Antibody Fv edits against a bacterial molybdopterin synthase sulfur carrier subunit

The target was the molybdopterin synthase sulfur carrier subunit, whose residues appear without a prefix: MTVKVRFFAVLRERTGVSSTVLTFEGSPSVHEAWQLLQQQYPVLGPFSECVTFAVNREYVNQHHRLHDGDELALIPPVSGGCDREVQ

The starting Fv, with heavy (H:) and light (L:) chains each numbered sequentially, was: VH: EVQLQQSGAELVKPGASVKISCKASGYTSTFVYDNWVKQSRGKSLEWIGYIEPSLDKTNYNQRFKGKATLTVDKSSSTAYIQLNSLTSEDSAVYYCARIVMEESDAMAYWGQGTSVTVSS VL: DIVMTQTTSSLSASLGDRVTISCRASQDVSDLVNWYQQKPDGTVKLLLYYTSSLQSGVPSRFSGSGSGTDYSLTISNLEPEDIATYYCQQVKYSPLTFGGGTKLEIK

Here is the predicted structure of the unmutated complex.
């Protein structure tokens, strides 16, 4: 199965691409796709806990199951980015 | 192109409330954040907060919690700011500004501004 | 709160000049700096985002640079419509904060 991934805003700036394609065997969760994307684009690591997800232009949580031809959008926070240290 | 049209100038007495509208037109994006910005006479721009219309999710500058309330009417594509318990320090021009996350996380589209004058 | 400092509050230049407006963040903002133009009538426009990316419809005579805490906006070949106040903004930390502004006047 294939999933088209869109990088929004600062994620596009940091990765240098507006989109990519992931290929999976089976039906991955958004969480599993997000883990793979962070491996392919280590620059995404600082955003690991603060990205919002949408599938086919609707907000979803990490447990949402992806299907062939889905579009996954990665939406960073507007302000108070993830790179703030939690003490 | 997105256009933001704000409601007209307000002259109000101390202690009153005012509600300013910001109507969006042009192409529509799902992933937008409507921000509000204050500018007092002779001073810089000060971020008040934003609302994400699809989730009805707000984020406020702590300085404006209790002063400002951000809302949206999705059916009319109109964002609102309500300012409560007005004092002379609230006299300013108030702007709405939209972030379109597909483009950037910058305030790419601005309303014309709404002057609020609080007079004793 | 992150303080964005524009030490030059007012600046005068001639048509055709190149001017640079500086902005310093109180801590590293990782290039998450935007620049806005406010005309005398109050109209505000985005010029640049992510330090150096030019907003659609903005003339190429506007450019930006910087990193860490130090950022700048450069306007080459000044034109009469460039009479305005210029604000930097950081978006790395909440609350979002603007610089104090630099008013550009043309002789």
């Amino acid at each position: 199965m294939t999933v088209k991934v869109r990088f929004f805003a600062v994620l596009r700036e940091r990765t240098g691409v507006s989109s990519t394609v992931l290929t999976f065997e089976g039906s991955p969760s958004v969480h599993e796709a997000w883990q793979l994307l962070q491996q392919q684009y280590p620059v995404l690591g600082p955003f690991s806990e603060c990205v919002t997800f949408a599938v086919n232009r609707e907000y979803v949580n990490q447990h949402h199951r992806l299907h062939d031809g889905d579009e996954l959008a990665l939406i960073p926070p507007v302000s108070g980015g993830c790179d703030r240290e939690v003490q | 192109e997105v256009q933001l049209q704000q409601s007209g100038a307000e002259l109000v007495k101390p202690g009153a409330s005012v509600k300013i509208s910001c109507k969006a037109s042009g192409y529509t994006s799902t992933f937008v954040y409507d921000n509000w910005v204050k500018q007092s006479r002779g001073k810089s721009l000060e971020w008040i907060g934003y609302i994400e219309p699809s989730l009805d999710k707000t984020n406020y500058n702590q300085r404006f919690k209790g002063k400002a309330t951000l809302t949206v009417d999705k059916s009319s594509s109109t964002a609102y700011i309500q300012l409560n318990s007005l004092t002379s320090e609230d006299s300013a021009v108030y702007y709405c500004a939209r972030i379109v996350m597909e483009e950037s996380d910058a305030m790419a589209y601005w309303g014309q501004g709404t002057s609020v004058t609080v007079s004793s | 709160d992150i303080v964005m400092t524009q030490t030059t509050s007012s600046l005068s230049a001639s048509l055709g000049d190149r001017v640079t407006i500086s902005c310093r963040a109180s801590q590293d903002v990782s290039d998450l700096v935007n620049w806005y133009q406010q005309k005398p009538d109050g109209t505000v426009k985005l010029l640049l985002y992510y330090t150096s990316s030019l907003q659609s419809g903005v003339p190429s005579r506007f450019s930006g640079s910087g990193s860490g805490t130090d950022y700048s906006l450069t306007i080459s070949n000044l034109e009469p419509e460039d009479i305005a106040t210029y604000y930097c903004q950081q978006v790395k930390y909440s609350p979002l904060t603007f610089g104090g502004g630099t008013k550009l006047e043309i002789k």

All structures and changes in binding were computational predictions, not laboratory measurements.

1. The first mutant combined H:E52L and H:S54V in CDR-H2. Both original residues lay against target Y59, and H:E52 also hydrogen-bonded to it. Due to these edits, the predicted interaction was undermined, and the starting design remained the reference. Neither new residue kept a lasting hold on the target. Leucine cannot replace a carboxylate's hydrogen bond, which may explain the loss, although the edits were not separated.

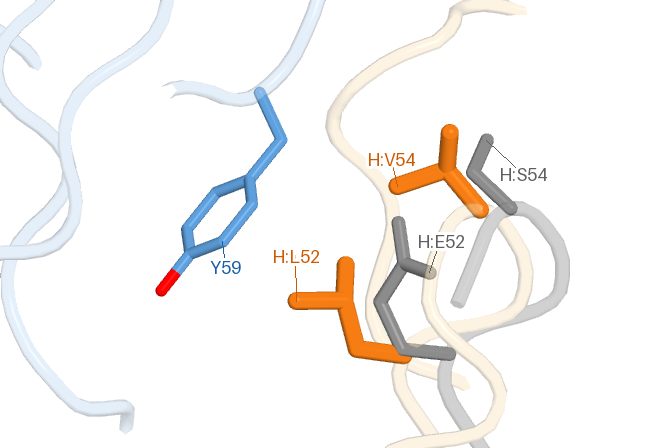
H:E52L and H:S54V are shown beside Y59, with old side chains gray, new ones orange and target residues blue. Only one of the repeated predictions is pictured each time, with dashes for its possible hydrogen bonds; a bond that most other predictions lack is treated as absent in the text.

2. H:L55I in CDR-H2 was paired with H:E102D in CDR-H3. H:L55 touched Y59, while H:E102 contacted F8, formed a salt bridge with R57 and hydrogen-bonded through its backbone to R12. Against the target, this mutant was predicted to perform worse than the reference. H:I55 still met Y59 and H:D102 kept F8 and R12, but the salt bridge disappeared, as did the H:E52 hydrogen bond to Y59. Aspartate, one methylene shorter, probably fell short of R57.

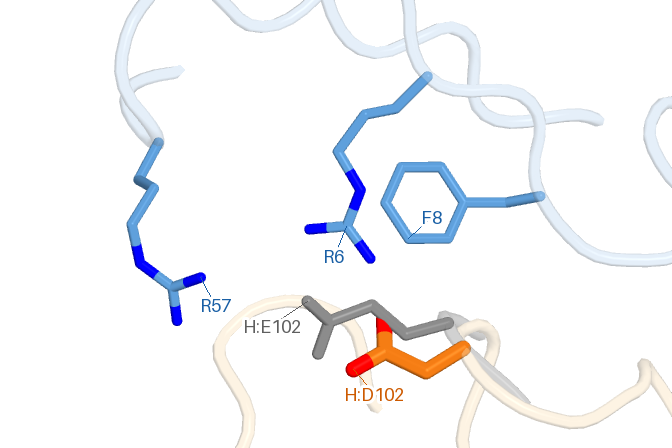
H:E102D is shown with target R6, F8 and R57.

3. H:M101I and H:E103N both altered CDR-H3. H:M101 rested on A9, I75, P76 and V78 and shared a backbone hydrogen bond with A9; the backbone of H:E103 bonded to R12. If these edits were made, binding would probably be improved, so the mutant became the reference. H:I101 retained only A9 and I75, and H:N103 kept the R12 bond. The contacts did not explain the gain, though a branched side chain might have stiffened the loop, or removing a charge near E13 might have helped.

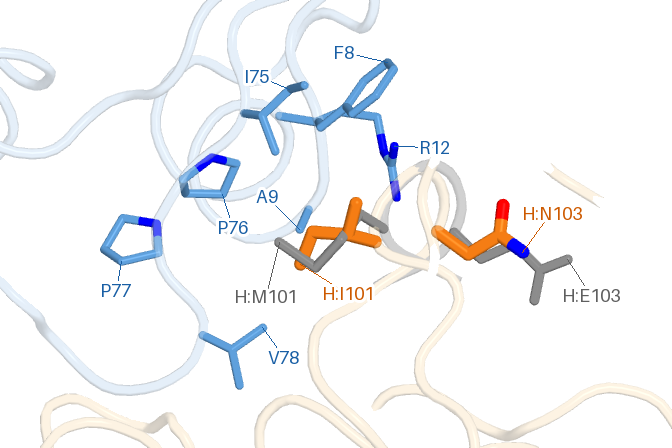
H:M101I and H:E103N are shown with target F8, A9, R12, I75, P76, P77 and V78.

4. H:F31V in CDR-H1 accompanied H:L55W. The H:F31 ring sat among F8, A54, R57, Y59 and I75, and H:L55 lay against Y59. Placed in the reference, the pair shifted predicted binding very unfavorably and was discarded. Both new residues touched only Y59, and H:E102 lost its salt bridge to R57. Valine was probably too small for this largely hydrophobic patch, though the bulky tryptophan may have contributed.

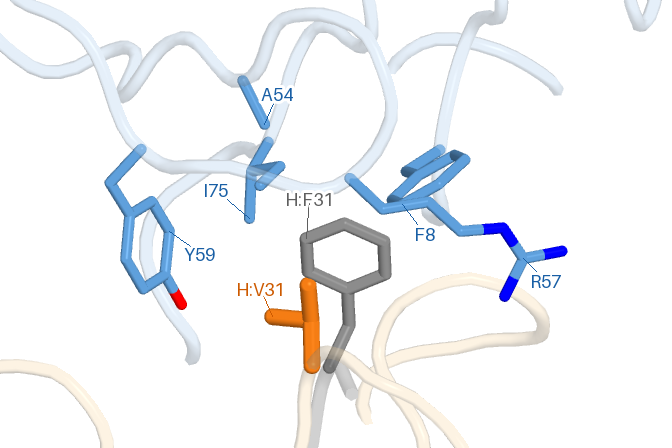
H:F31V is shown with target F8, A54, R57, Y59 and I75.

5. H:I99L in CDR-H3 was combined with L:P95I in CDR-L3. H:I99 only grazed V78, and L:P95 had no persistent contact. The edits seemed to diminish predicted affinity greatly and were not kept. The contacts were essentially unchanged and offered no explanation. Proline at this position often sets the shape of CDR-L3, so a structural cost was plausible.

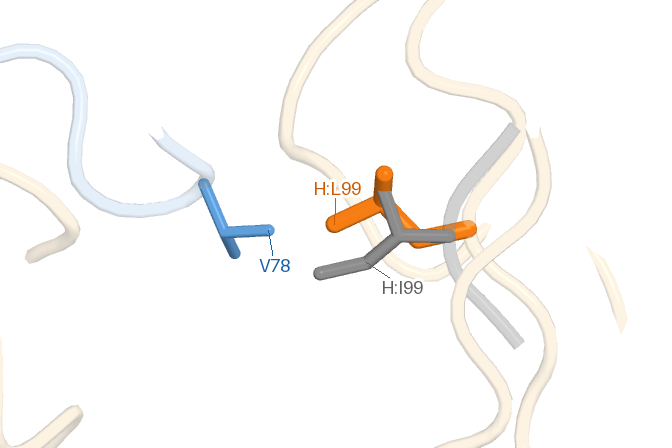
H:I99L is shown with target V78.

6. H:S104P replaced a CDR-H3 serine that brushed A9. Due to this edit, the modelled interaction was severely undermined, and the reference stood. The proline made no stable contact. Although H:D105 gained A9, H:I101 lost it, and the backbones of H:E102 and H:N103 released R12. Proline restricts the backbone and lacks an amide hydrogen, so it probably distorted the loop.

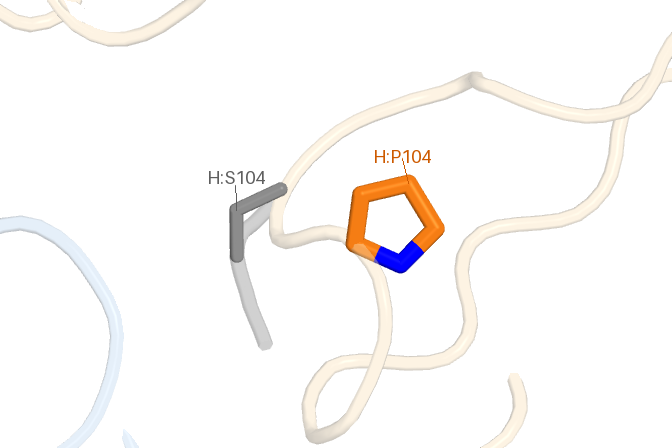
H:S104P is shown with the old binder laid onto the new pose and no target residue near enough to draw.

7. L:Y50I changed a CDR-L2 tyrosine that lay across A9, V10 and E13 and hydrogen-bonded to the V10 backbone. Against the target, the mutant was expected to perform worse than the reference. Isoleucine kept V10 and E13 but lost A9 and the hydrogen bond. This edge of the target helix apparently favored a broad ring with a polar tip.

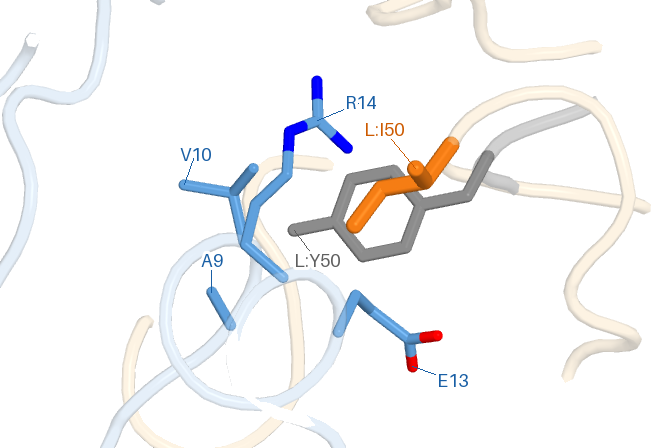
L:Y50I is shown with target A9, V10, E13 and R14.

8. H:F31L was paired with H:D105F in CDR-H3. H:F31 occupied the patch around F8, Y59 and I75, whereas H:D105 lightly touched A9 and V78. If these edits were made, binding would probably be badly compromised, and neither was retained. H:L31 reached only Y59. H:F105 settled against A9, P76 and V78, but H:I101 lost A9 and the backbone bonds to R12 vanished. The new hydrophobic contacts apparently could not offset an underfilled patch and a disturbed CDR-H3.

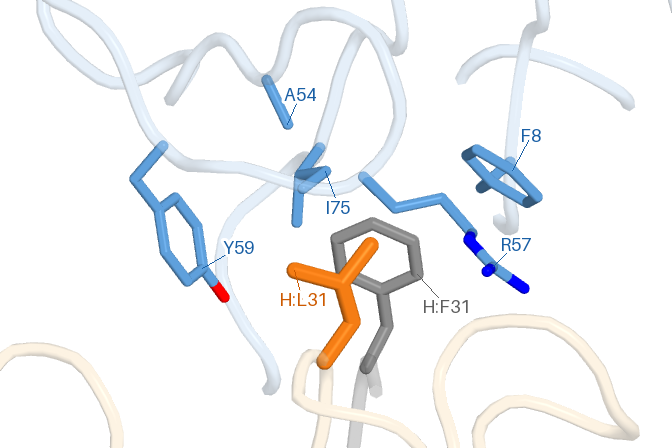
H:F31L is shown with target F8, A54, R57, Y59 and I75.

9. L:S53R in CDR-L2 was combined with L:K92R in CDR-L3. L:S53 had no regular target partner, and L:K92 skimmed S79, G80 and D83. Placed in the reference, the edits shifted predicted binding favorably, and both were carried forward. L:R53 lay against E13 and formed a salt bridge with it, while L:R92 remained peripheral and L:Y50 lost its packing against V10. The new charge pair was the likeliest cause, although neither edit was tested alone.

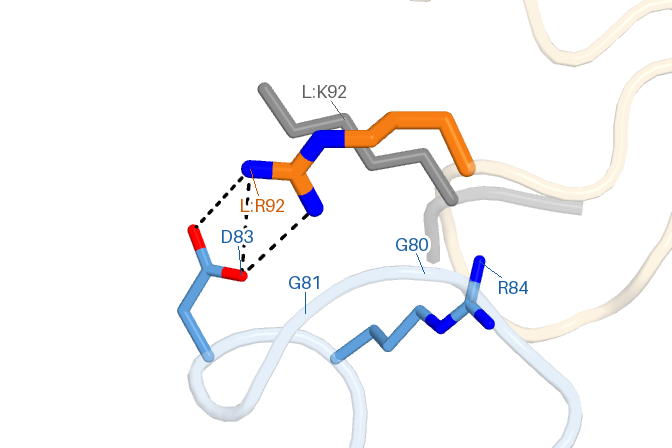
L:K92R is shown with target G80, G81, D83 and R84.

10. H:Y50L in CDR-H2 accompanied L:S94R in CDR-L3. H:Y50 rested against V78, and L:S94 grazed S79. The pair seemed to leave predicted affinity intact and was not adopted. H:L50 still met V78, L:R94 hydrogen-bonded to the V78 backbone, and L:R92 gained a backbone bond with G80. Touching V78 from this position apparently did not require a ring, and the added bonds brought no net benefit.

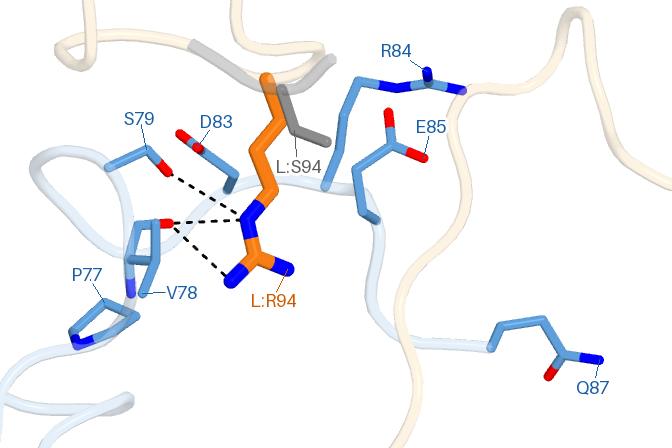
L:S94R is shown with target P77, V78, S79, D83, R84, E85 and Q87.

11. H:S54T and H:L55I changed neighboring residues that both contacted Y59. With these edits, the computed interaction was undisturbed, and the reference was retained. Both replacements still lay against Y59, which seemed to accept conservative changes here. This tolerance of H:L55I also pointed to H:E102D as the costlier edit in the second mutant.

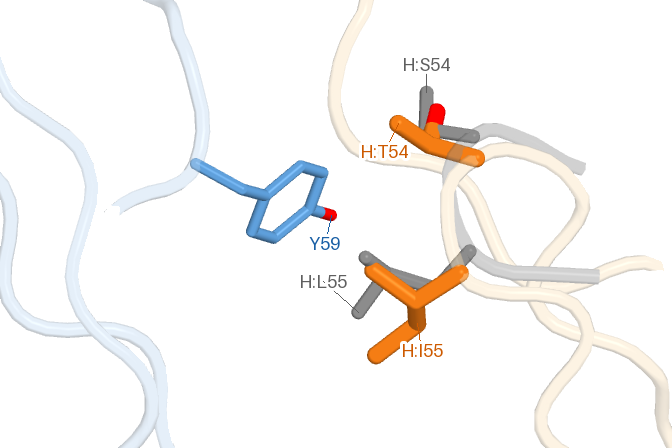
H:L55I and H:S54T are shown with target Y59.

12. H:Y50T was combined with L:Y93G in CDR-L3. The former tyrosine touched V78, and the latter only brushed S79. Against the target, the mutant was predicted to perform on par with the reference, which it did not replace. H:T50 kept V78, while H:Y33 gained contact with P77 and a hydrogen bond to the P76 backbone. Neither ring appeared essential, though H:Y33 may have compensated.

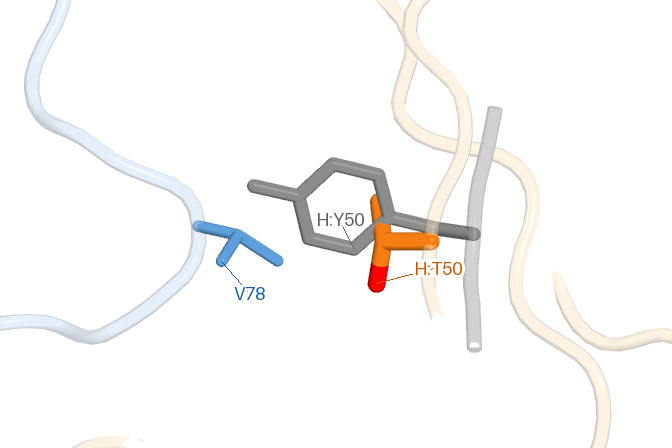
H:Y50T is shown with target V78.

13. H:F31V was paired with L:S30P in CDR-L1. H:F31 filled its patch beside R57, and the L:S30 backbone hydrogen-bonded to R14. If these edits were made, binding would probably be greatly compromised, so they were set aside. L:P30 preserved the R14 bond, but H:V31 touched only I75, and the H:E102 salt bridge again broke. This suggested that the phenylalanine both covered the patch and positioned R57.

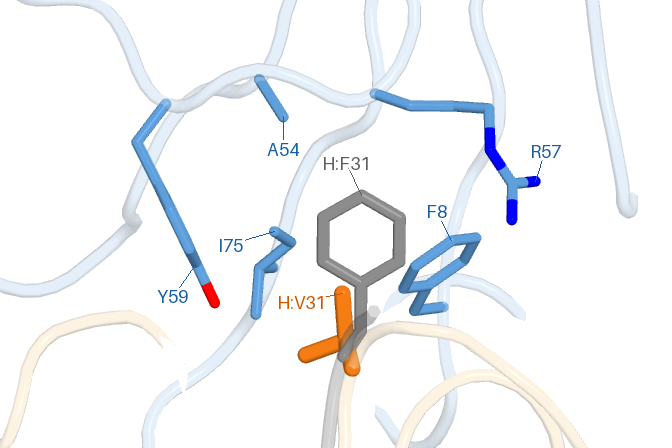
H:F31V is shown with target F8, A54, R57, Y59 and I75.

14. H:N103Y replaced the CDR-H3 asparagine whose backbone bonded to R12. Placed in the reference, it left predicted binding where it was and was not carried forward. Tyrosine kept the same bond and added no contact. Because glutamate, asparagine and tyrosine all supported that bond, the position seemed to engage the target mainly through its backbone.

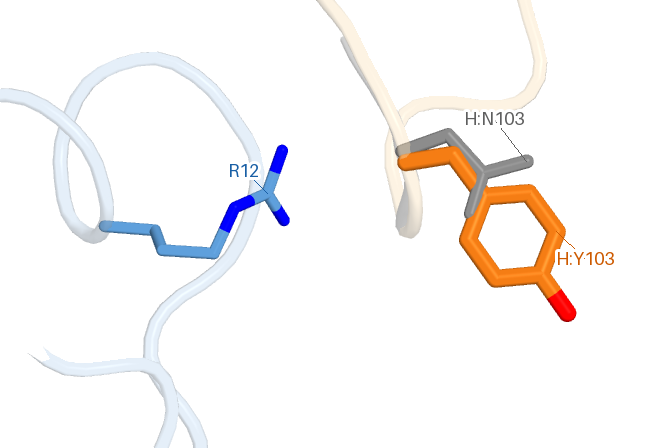
H:N103Y is shown with target R12.

15. H:F31V was combined with L:V91E in CDR-L3. H:F31 contacted F8, A54, R57, Y59 and I75, while L:V91 shared a backbone hydrogen bond with G80. The edits seemed to diminish predicted affinity sharply, leaving the reference unchanged. H:V31 kept only Y59 and I75, the R57 salt bridge was lost, and L:E91 merely grazed S79 without bonding to G80. The smaller residue at H:31 probably cost much, but a long, charged side chain at L:91 may also have displaced the target's tail.

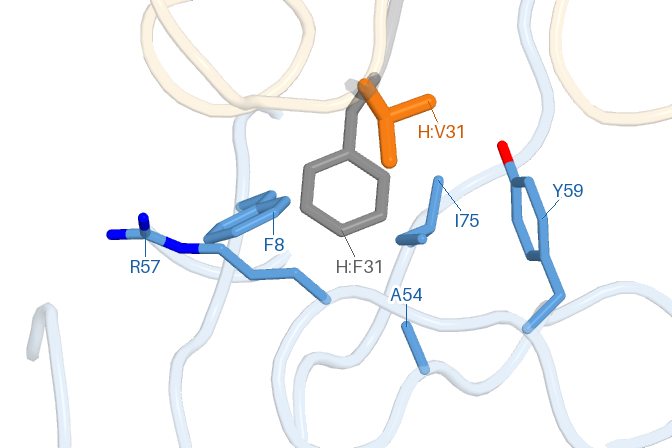
H:F31V is shown with target F8, A54, R57, Y59 and I75.

16. L:V91S changed, on its own, the valine whose backbone bonded to G80. Due to this edit, the predicted interaction was reinforced, and the mutant became the reference. Serine kept the same bond, so its contacts did not account for the gain. A small, uncharged side chain may have let the glycine-rich tail settle more easily.

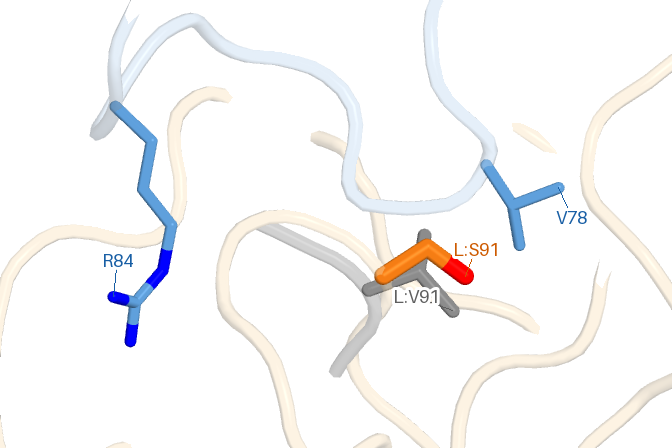
L:V91S is shown with target V78 and R84.

The best design carried H:M101I, H:E103N, L:S53R, L:K92R and L:V91S. It was predicted, with a confidently modelled interface, to bind far better than the starting Fv. Its sequence was: VH: EVQLQQSGAELVKPGASVKISCKASGYTSTFVYDNWVKQSRGKSLEWIGYIEPSLDKTNYNQRFKGKATLTVDKSSSTAYIQLNSLTSEDSAVYYCARIVIENSDAMAYWGQGTSVTVSS VL: DIVMTQTTSSLSASLGDRVTISCRASQDVSDLVNWYQQKPDGTVKLLLYYTSRLQSGVPSRFSGSGSGTDYSLTISNLEPEDIATYYCQQSRYSPLTFGGGTKLEIK

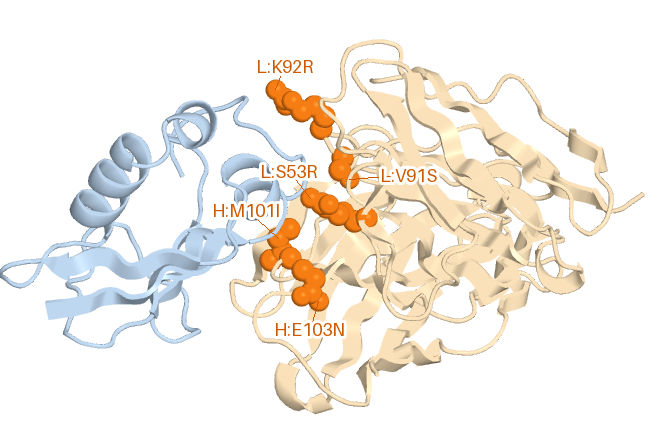
The final complex is shown with the target pale blue, the binder pale orange and side chains differing from the start as orange spheres.

Overall, the predictions favored a large aromatic residue at H:31 against F8, A54, R57, Y59 and I75. Every mutant with valine or leucine there fared far worse, although each carried a second edit. They also favored glutamate at H:102, long enough to pair with R57 and, in the final model, R6, and a hydrogen-bonding glutamate at H:52 beside Y59. Isoleucine suited H:101, against A9, I75 and P76. Along the target helix, the preferred residues were tyrosine at L:50, which finally touched E13 and bonded to R14, and arginine at L:53 opposite E13. Near G80, a small serine was favored at L:91.

The tested replacements at H:50, H:54 and L:93, isoleucine at H:55 and tyrosine at H:103 appeared tolerable. The predictions argued against shrinking H:31, shortening H:102, making H:52 and H:54 hydrophobic together, and pairing H:I99L with the loss of L:P95. They also disfavored changes that pulled the CDR-H3 backbone away from R12, most clearly proline at H:104.